The target is the FAD assembly factor SdhE from Hyphomicrobiales.

Target sequence: MTTLDADAVRRRKISFRAWHRGTREMDLIMGRFADAELASLDAAALDSFEALMEQPDPDLYKWVSGEAPVPPDVDAAFLARIRDFHANSGALRG

Starting nanobody, numbered sequentially along the chain: QVKLEESGGGLVQAGGSLRLSCAASGSKIINYRMGWFRQAPGKEREFVADIIPLVGDTYYADSVKGRFTIYRDNYKNTVYLQMNSLKPEDTAVYYCNAKRVFFDEQYWGQGTQVTVSS

Predicted starting complex, target first:
């Protein structure tokens, strides 16, 4: 498998996991971010996104919404990017 | 801790329109699944419409699709239900609801009466 093939497979797996969280809310929160941003993420950002996919949805929701502090072992800047994406997208839906 | 106050109900003739408002205080509505439910005399409370937190997608009961529109104003912390082409079957007390999906946290307003005459 070439480096381009491995990268494409990696991104497809992230996209699938983002859309299959198991609730309407989390599917939309994670999946829409993935649809819009995933292609432009660098390797470090992909590492962060994959690590987030391992977290429980109640924790992810509280972090993205800003209702709970982000633990030191979780990438707070990447979570802020997800939250900011939805804040901007909400303005576009008006 | 979240307080919901509905308004905009009243008496209207069939085919008419009303707009319900639900003003919220104590928390930001963008973080809640905001919705409208209704209860007609002698019937169970039923889902009408909701808005998904953050992303803002809307969902409707089949009986109101195409006639009712739910929307929110995050600056006013208020959710609305625009009801068009009203029918006598829409007569009910309408309740505003705020819910967080992963938590046992749900709030109801006091309700506002909507009466649609023939």
């Amino acid at each position: 498998m070439t480096t381009l093939d491995a990268d494409a497979v990696r991104r497809r797996k992230i996209s699938f996991r983002a859309w299959h969280r198991g609730t309407r809310e989390m599917d939309l929160i994670m999946g829409r971010f993935a649809d819009a941003e995933l292609a432009s993420l660098d390797a470090a950002a992909l590492d962060s996104f994959e690590a987030l996919m391992e977290q429980p949805d109640p924790d992810l929701y509280k972090w993205v919404s800003g209702e709970a502090p982000v633990p030191p072992d979780v990438d707070a800047a990447f979570l802020a990017r997800i939250r900011d994406f939805h804040a901007n997208s909400g303005a576009l839906r008006g | 801790q979240v307080k919901l106050e509905e308004s905009g109900g009243g008496l209207v003739q069939a085919g008419g329109s009303l707009r319900l408002s639900c003003a919220a205080s104590g928390s930001k509505i963008i973080n809640y699944r905001m919705g409208w439910f209704r209860q007609a005399p002698g019937k169970e409370r039923e889902f009408v419409a909701d808005i998904i937190p953050l992303v803002g997608d809307t969902y409707y009961a089949d009986s109101v699709k195409g006639r009712f529109t739910i929307y929110r104003d995050n600056y006013k912390n208020t959710v609305y239900l625009q009801m068009n082409s009203l029918k006598p079957e829409d007569t009910a007390v309408y309740y505003c609801n705020a819910k967080r999906v992963f938590f046992d946290e749900q709030y109801w307003g006091q309700g506002t009466q909507v009466t649609v005459s023939s």

Every structure here is modelled, and every effect is a computed assessment of the interface rather than a measurement.

The first candidate puts valine in place of the binder's Ile52 and glycine in place of Tyr59, both in CDR2. Each original touches the target's Arg24, and Ile52 also meets Glu25. If tested, this should come out level with the starting design, which remains the current lead. Valine keeps both partners and adds Leu28, while glycine hardly reaches Arg24, so the tyrosine ring seems dispensable.

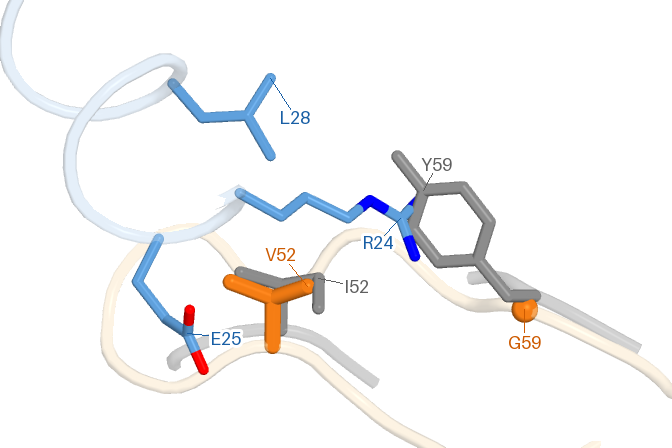
Valine 52 and glycine 59 beside target Arg24, Glu25 and Leu28, with old side chains gray, new ones orange and target residues blue. Dashes in these pictures mark polar contacts in a single prediction; some don't hold up in repeat predictions, and the text doesn't count them.

Next come lysine in place of Pro53, which rests on target Glu25 and Tyr61, and tyrosine in place of Asp57, which pairs with target Arg32 and Arg93. The predicted verdict is strongly unfavorable, and the model cannot place the binder reliably. Losing the salt bridges or the proline's constraint on the loop could each be responsible.

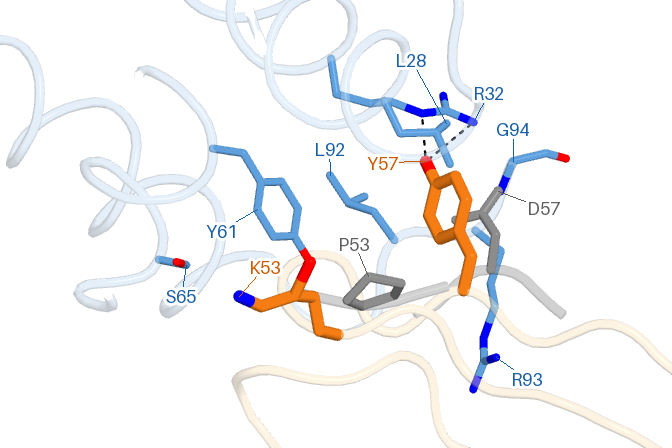
Lysine 53 and tyrosine 57 with target Arg32, Tyr61 and Arg93.

Aspartate goes in place of Asn31 in CDR1, which contacts target Tyr61 and Glu67, and leucine in place of Phe103 in CDR3, which lies on target Pro58 and Lys62. Predicted binding stays about where it was. The aspartate finds a salt bridge to target Arg83 while the leucine largely loses contact, so a gain may offset a loss.

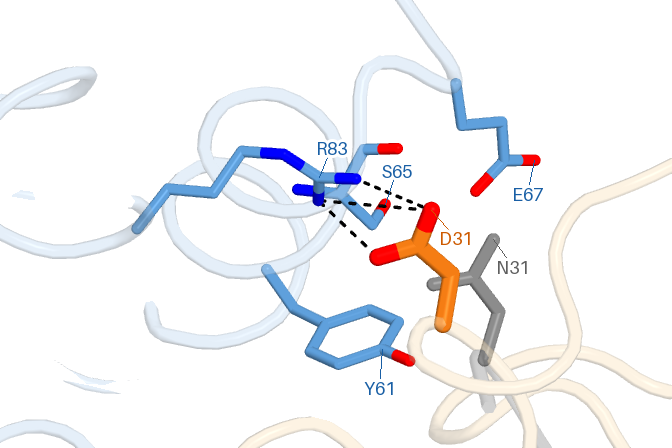
Aspartate 31 with target Tyr61, Ser65, Glu67 and Arg83.

Now take leucine in place of Tyr32, glutamate in place of Val55 and serine in place of Gly56. Val55 nestles against target Leu28, Ile29 and His86, while the other two are peripheral. This should come out far behind the current lead, and no dependable pose emerges. A charge on that largely hydrophobic patch is a plausible culprit.

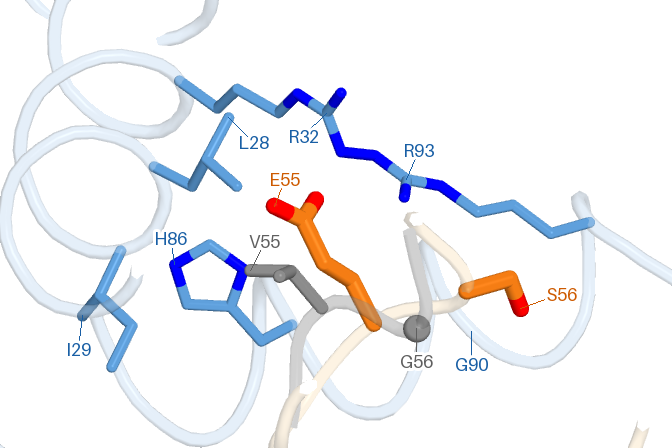
Glutamate 55 and serine 56 laid onto the earlier pose, near target Leu28, Ile29, His86 and Arg93.

With glycine in place of Leu54, which touches target Ile29, and asparagine in place of Val101, which touches target Glu25, the computed verdict is again very unfavorable. The binder's placement becomes uncertain, perhaps because both edits remove nonpolar packing.

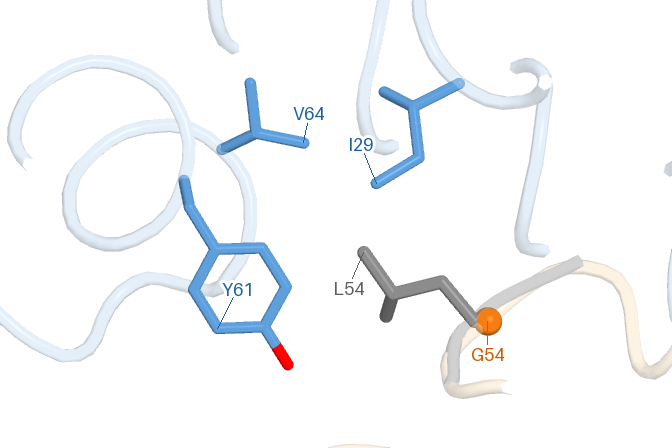
Glycine 54 laid onto the earlier pose, near target Ile29, Tyr61 and Val64.

The next candidate has asparagine in place of both Arg33, which forms a salt bridge with target Glu25, and Gly56, which grazes target Arg93. Predicted binding gets much better, and this becomes the current lead. Asn33 hydrogen-bonds to Glu25, and Asn56 lies loosely by target Gly90, Arg93 and Gly94. Nearby, the binder's Asn31 gains a hydrogen bond to target Ser65, and Leu54 reaches target Val64. The benefit may come from this resettling, and neither edit can claim it alone.

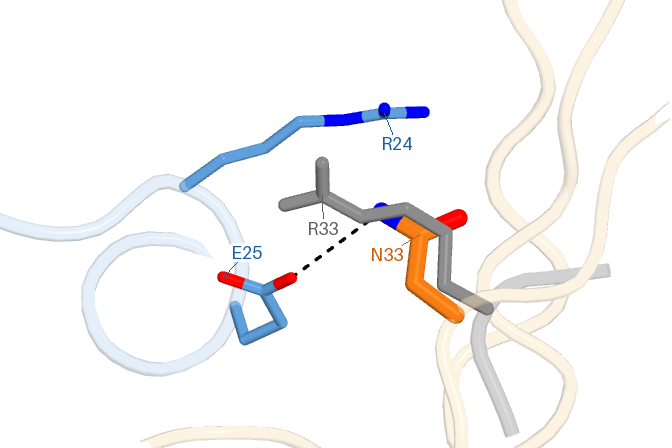
Asparagine 33 with target Arg24 and Glu25.

On this background come valine in place of Asn31, threonine in place of Leu54 and leucine in place of Phe103. The originals contact the target at Ser65 and Glu67, at Ile29, Tyr61, Val64 and Ser65, and at Lys62, respectively. The candidate should fall far behind, with no trustworthy pose. Leucine 103 was tolerated earlier, so I suspect the others, particularly a short, polar threonine at the well-packed position 54.

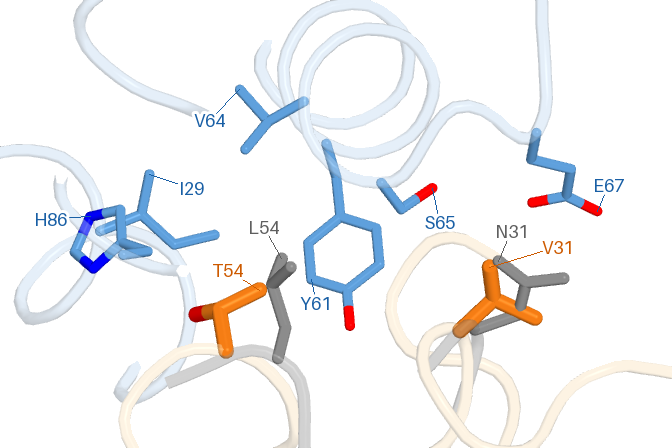
Valine 31 and threonine 54 laid onto the earlier pose, near target Ile29, Tyr61, Val64, Ser65 and Glu67.

Aspartate goes in place of Tyr32, which only brushes target Tyr61, and serine in place of Arg100, which pairs with target Glu67 while sitting near Lys62. The predicted verdict is heavily unfavorable. Serine makes no lasting contact, and aspartate remains marginal. The missing salt bridge probably matters, though the tyrosine may also support the binder's own loops.

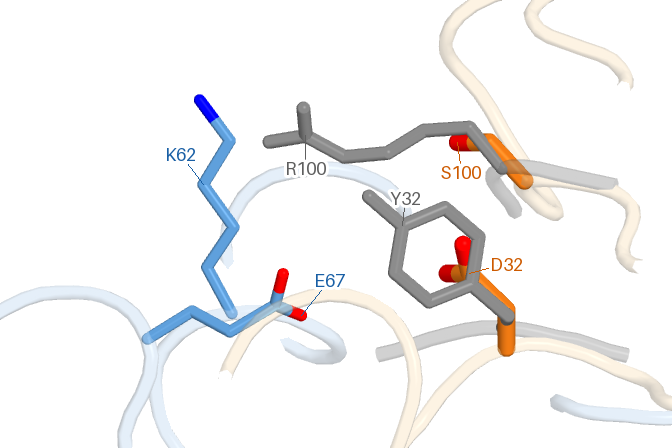
Aspartate 32 and serine 100 with target Lys62 and Glu67.

Then we have lysine in place of Asn31, the partner of target Ser65 and Glu67, and alanine in place of Asp57, which now bridges target Arg24 and Arg32. Modelled binding gets worse. Both new residues make only glancing contact. Alanine cannot balance the arginines, and lysine forms no salt bridge with Glu67 to compensate.

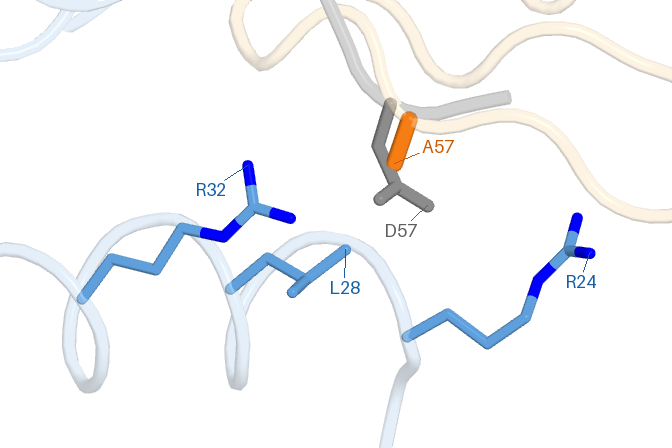
Alanine 57 with target Arg24, Leu28 and Arg32.

Another candidate combines phenylalanine in place of Asn31, arginine in place of Asn33 and tryptophan in place of Thr58. The asparagines hydrogen-bond to target Ser65 and Glu25, respectively, and the threonine scarcely meets target Arg24. It should come out ahead, and all three edits carry into the current lead. Phe31 spreads over target Ser65, Gly66 and Glu67, Trp58 lies against target Arg93, and Arg33 regains the Glu25 salt bridge despite the like charge of nearby Arg24. The binder's Asn56 also hydrogen-bonds to the backbone of target Gly90. Added aromatic coverage may help, but the contributions cannot be separated.

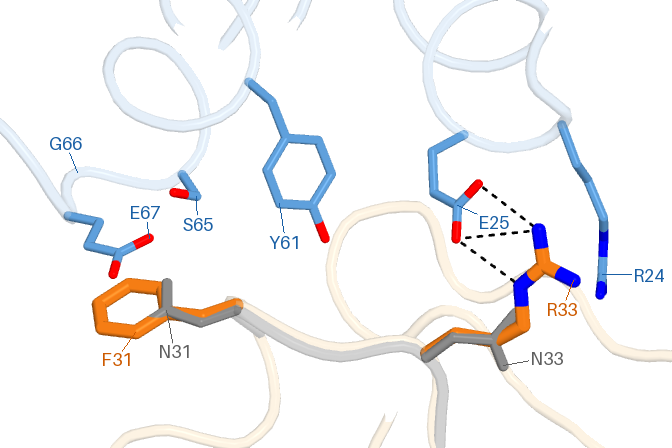
Phenylalanine 31 and arginine 33 with target Arg24, Glu25, Ser65, Gly66 and Glu67.

Next are serine in place of Leu54 and tryptophan in place of Val55, neighbors that together cover target Leu28, Ile29, Tyr61, Ser65 and His86. The computed verdict is sharply unfavorable, and the model settles on no convincing pose. Serine is probably too small and polar, and tryptophan may be too bulky.

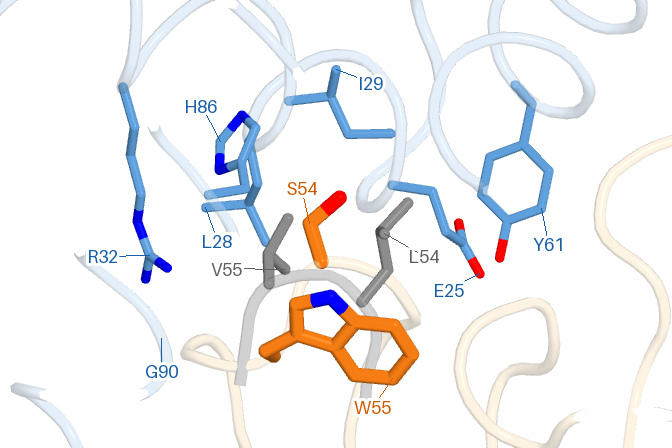
Serine 54 and tryptophan 55 laid onto the earlier pose, near target Leu28, Ile29, Tyr61 and His86.

Here aspartate goes in place of Asn56, phenylalanine in place of Asp57 and serine in place of Phe102. Asn56 holds target Gly90, and Asp57 holds target Arg24 and Arg32. Phe102 sits among the target's Thr23, Met26, Asp57, Pro58 and Tyr61. Predicted binding gets much worse. The Gly90 hydrogen bond and position 57's salt bridges vanish, and serine retains only Pro58. Any of these losses could be costly.

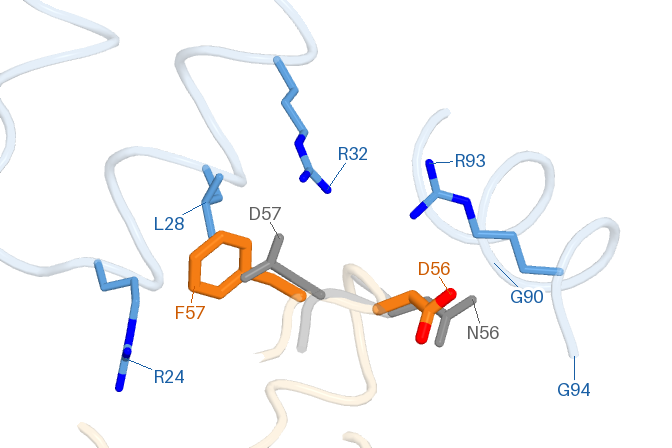
Aspartate 56 and phenylalanine 57 with target Arg24, Leu28, Arg32, Gly90 and Arg93.

Consider valine in place of Tyr32, at the fringe of target Tyr61, with asparagine in place of Val101, against target Glu25. This should finish far behind the current lead. Asn101 hydrogen-bonds to Glu25 and touches Tyr61, yet Val32 has no stable partner and the binder's Asp50 loses its salt bridge to target Arg24. The direct contacts explain little, so a structural role for Tyr32 is again possible.

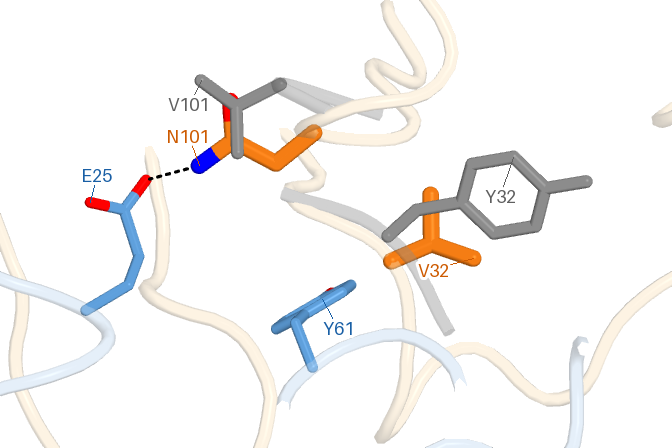
Valine 32 and asparagine 101 with target Glu25 and Tyr61, the old binder laid onto the new pose.

With leucine in place of both Ile30, which skims target Tyr61 and Ser65, and Val101, which meets target Glu25, the predicted verdict is neutral, and the current lead stands. Leu30 makes a backbone hydrogen bond to Tyr61, and Leu101 extends to Thr23 and Tyr61. Some contact with target Arg24 slips, possibly cancelling those gains.

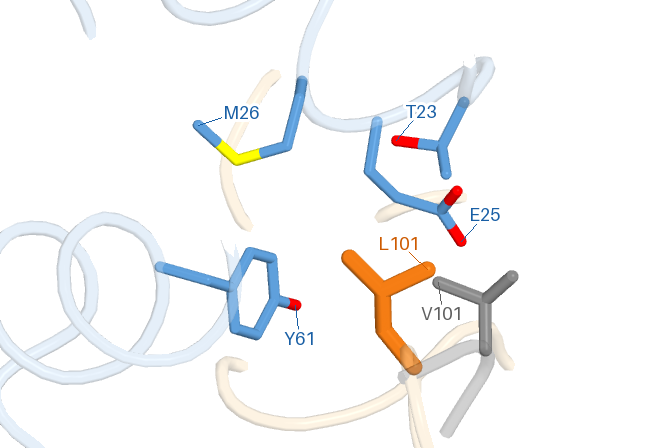
Leucine 101 with target Thr23, Glu25, Met26 and Tyr61.

Now come tyrosine in place of Ile52, valine in place of Leu54 and leucine in place of Val55. The originals line the target from Arg24 and Glu25 across Leu28 and Ile29 to Tyr61 and His86. Binding is expected to get much worse. The pose shifts, Tyr52 nearly loses contact, Val54 leaves Tyr61, and Leu55 leaves Ile29 and His86. Shape seems to matter here as well as hydrophobicity.

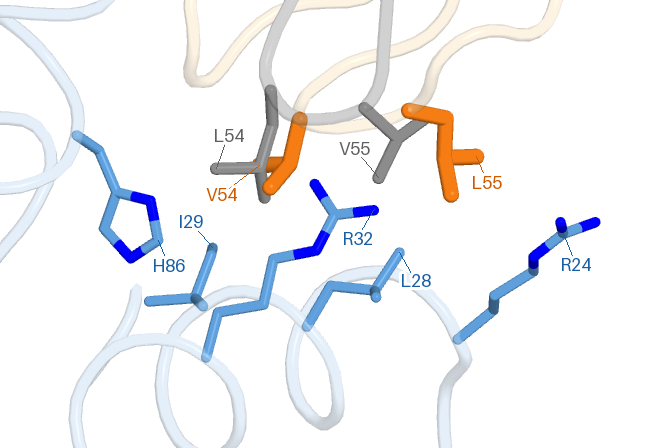
Valine 54 and leucine 55 with target Arg24, Leu28, Ile29, Arg32 and His86, the old binder laid onto the new pose.

Histidine goes in place of Arg33 and lysine in place of Val101, both of which contact target Glu25. If tested, this should trail by a wide margin. Lysine takes over the salt bridge and histidine hydrogen-bonds to Glu25, but the binder moves, pulling Phe31 off target Gly66 and Glu67 and Asp50 off target Arg24. The new pairing apparently cannot repay that displacement.

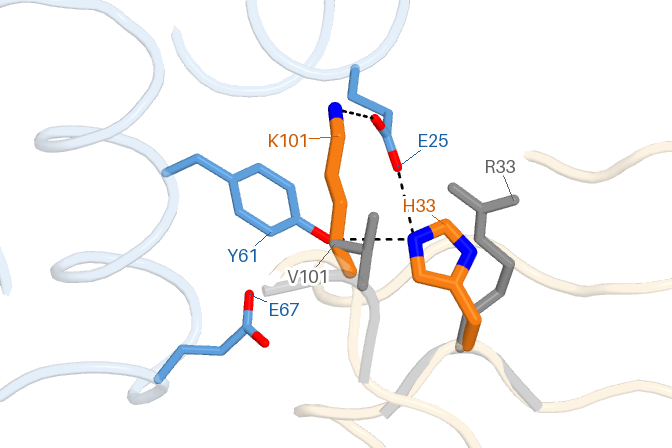
Histidine 33 and lysine 101 with target Glu25, Tyr61 and Glu67, the old binder laid onto the new pose.

The next candidate has isoleucine in place of Phe31, serine in place of Asn56 and glutamate in place of Val101. The originals engage the target's Ser65 to Glu67 stretch, Gly90 and Arg93, and Glu25, respectively. The predicted verdict is unfavorable. Serine preserves the asparagine's contacts, so the likelier causes are isoleucine leaving Ser65 and Gly66, and glutamate facing the like charge of Glu25.

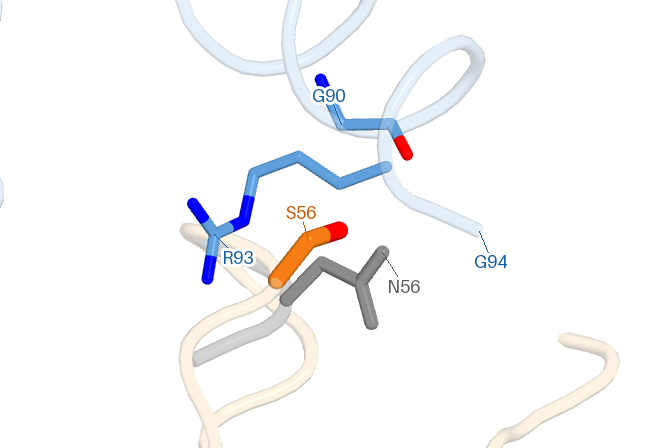
Serine 56 with target Gly90, Arg93 and Gly94.

Isoleucine in place of Phe31 is also paired with glycine in place of Asn56, so the ring on target Ser65 to Glu67 and the amide bonded to target Gly90 change together. Predicted binding gets much worse. Isoleucine touches only Glu67, and glycine loses the hydrogen bond. Since the serine version suffers less, even with glutamate 101, a hydrogen-bonding side chain at 56 probably matters.

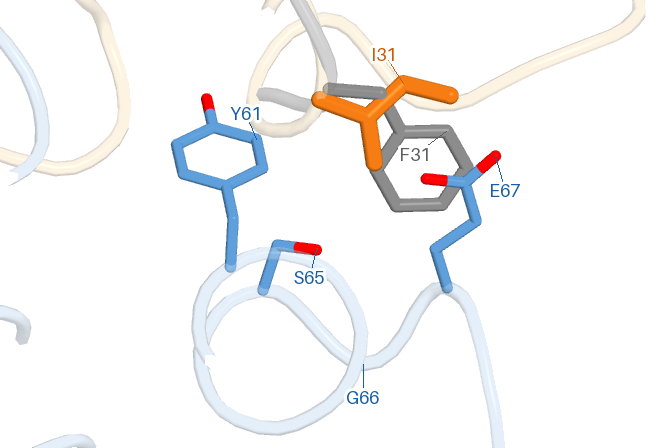
Isoleucine 31 with target Tyr61, Ser65, Gly66 and Glu67.

The best design overall carries phenylalanine in place of Asn31, asparagine in place of Gly56 and tryptophan in place of Thr58, with Arg33 restored. It is predicted to bind far better than the start, through a confidently modelled interface.

Final sequence: QVKLEESGGGLVQAGGSLRLSCAASGSKIIFYRMGWFRQAPGKEREFVADIIPLVNDWYYADSVKGRFTIYRDNYKNTVYLQMNSLKPEDTAVYYCNAKRVFFDEQYWGQGTQVTVSS

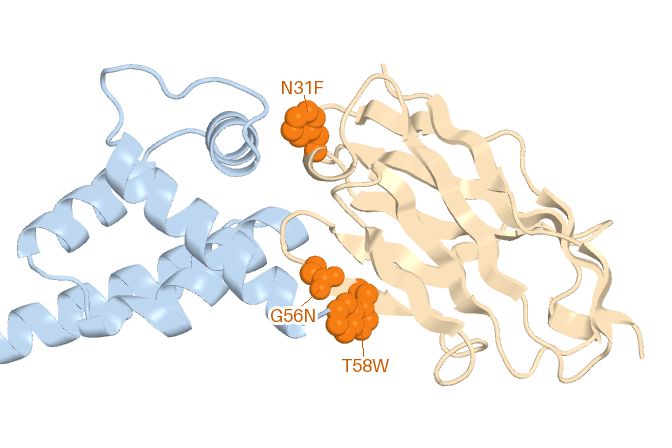
The final complex, with the target pale blue, the binder pale orange and side chains that differ from the start as orange spheres.

The predictions favor a closely fitted hydrophobic center, with the binder's Leu54 and Val55 on target Leu28, Ile29, Tyr61 and His86, and Phe102 by target Met26, Pro58 and Tyr61. Around it they favor complementary charges: Asp50 and Asp57 for target Arg24 and Arg32, and Arg100 for target Glu67. Target Glu25 accepts either arginine or asparagine at 33. At the edges, the preferred design has aromatics at 31 and 58, over the target's Ser65 to Glu67 stretch and Arg93, and a hydrogen-bond donor at 56 for the Gly90 backbone.

Although the edits come in groups, the predictions argue against resizing 54 or 55 or making them polar, removing the charge at 57 or 100, and putting a polar or charged residue at 101. They also favor keeping Tyr32 despite its slight contact, while conservative edits at 30, 52 and 103, and leucine at 101, appear tolerable.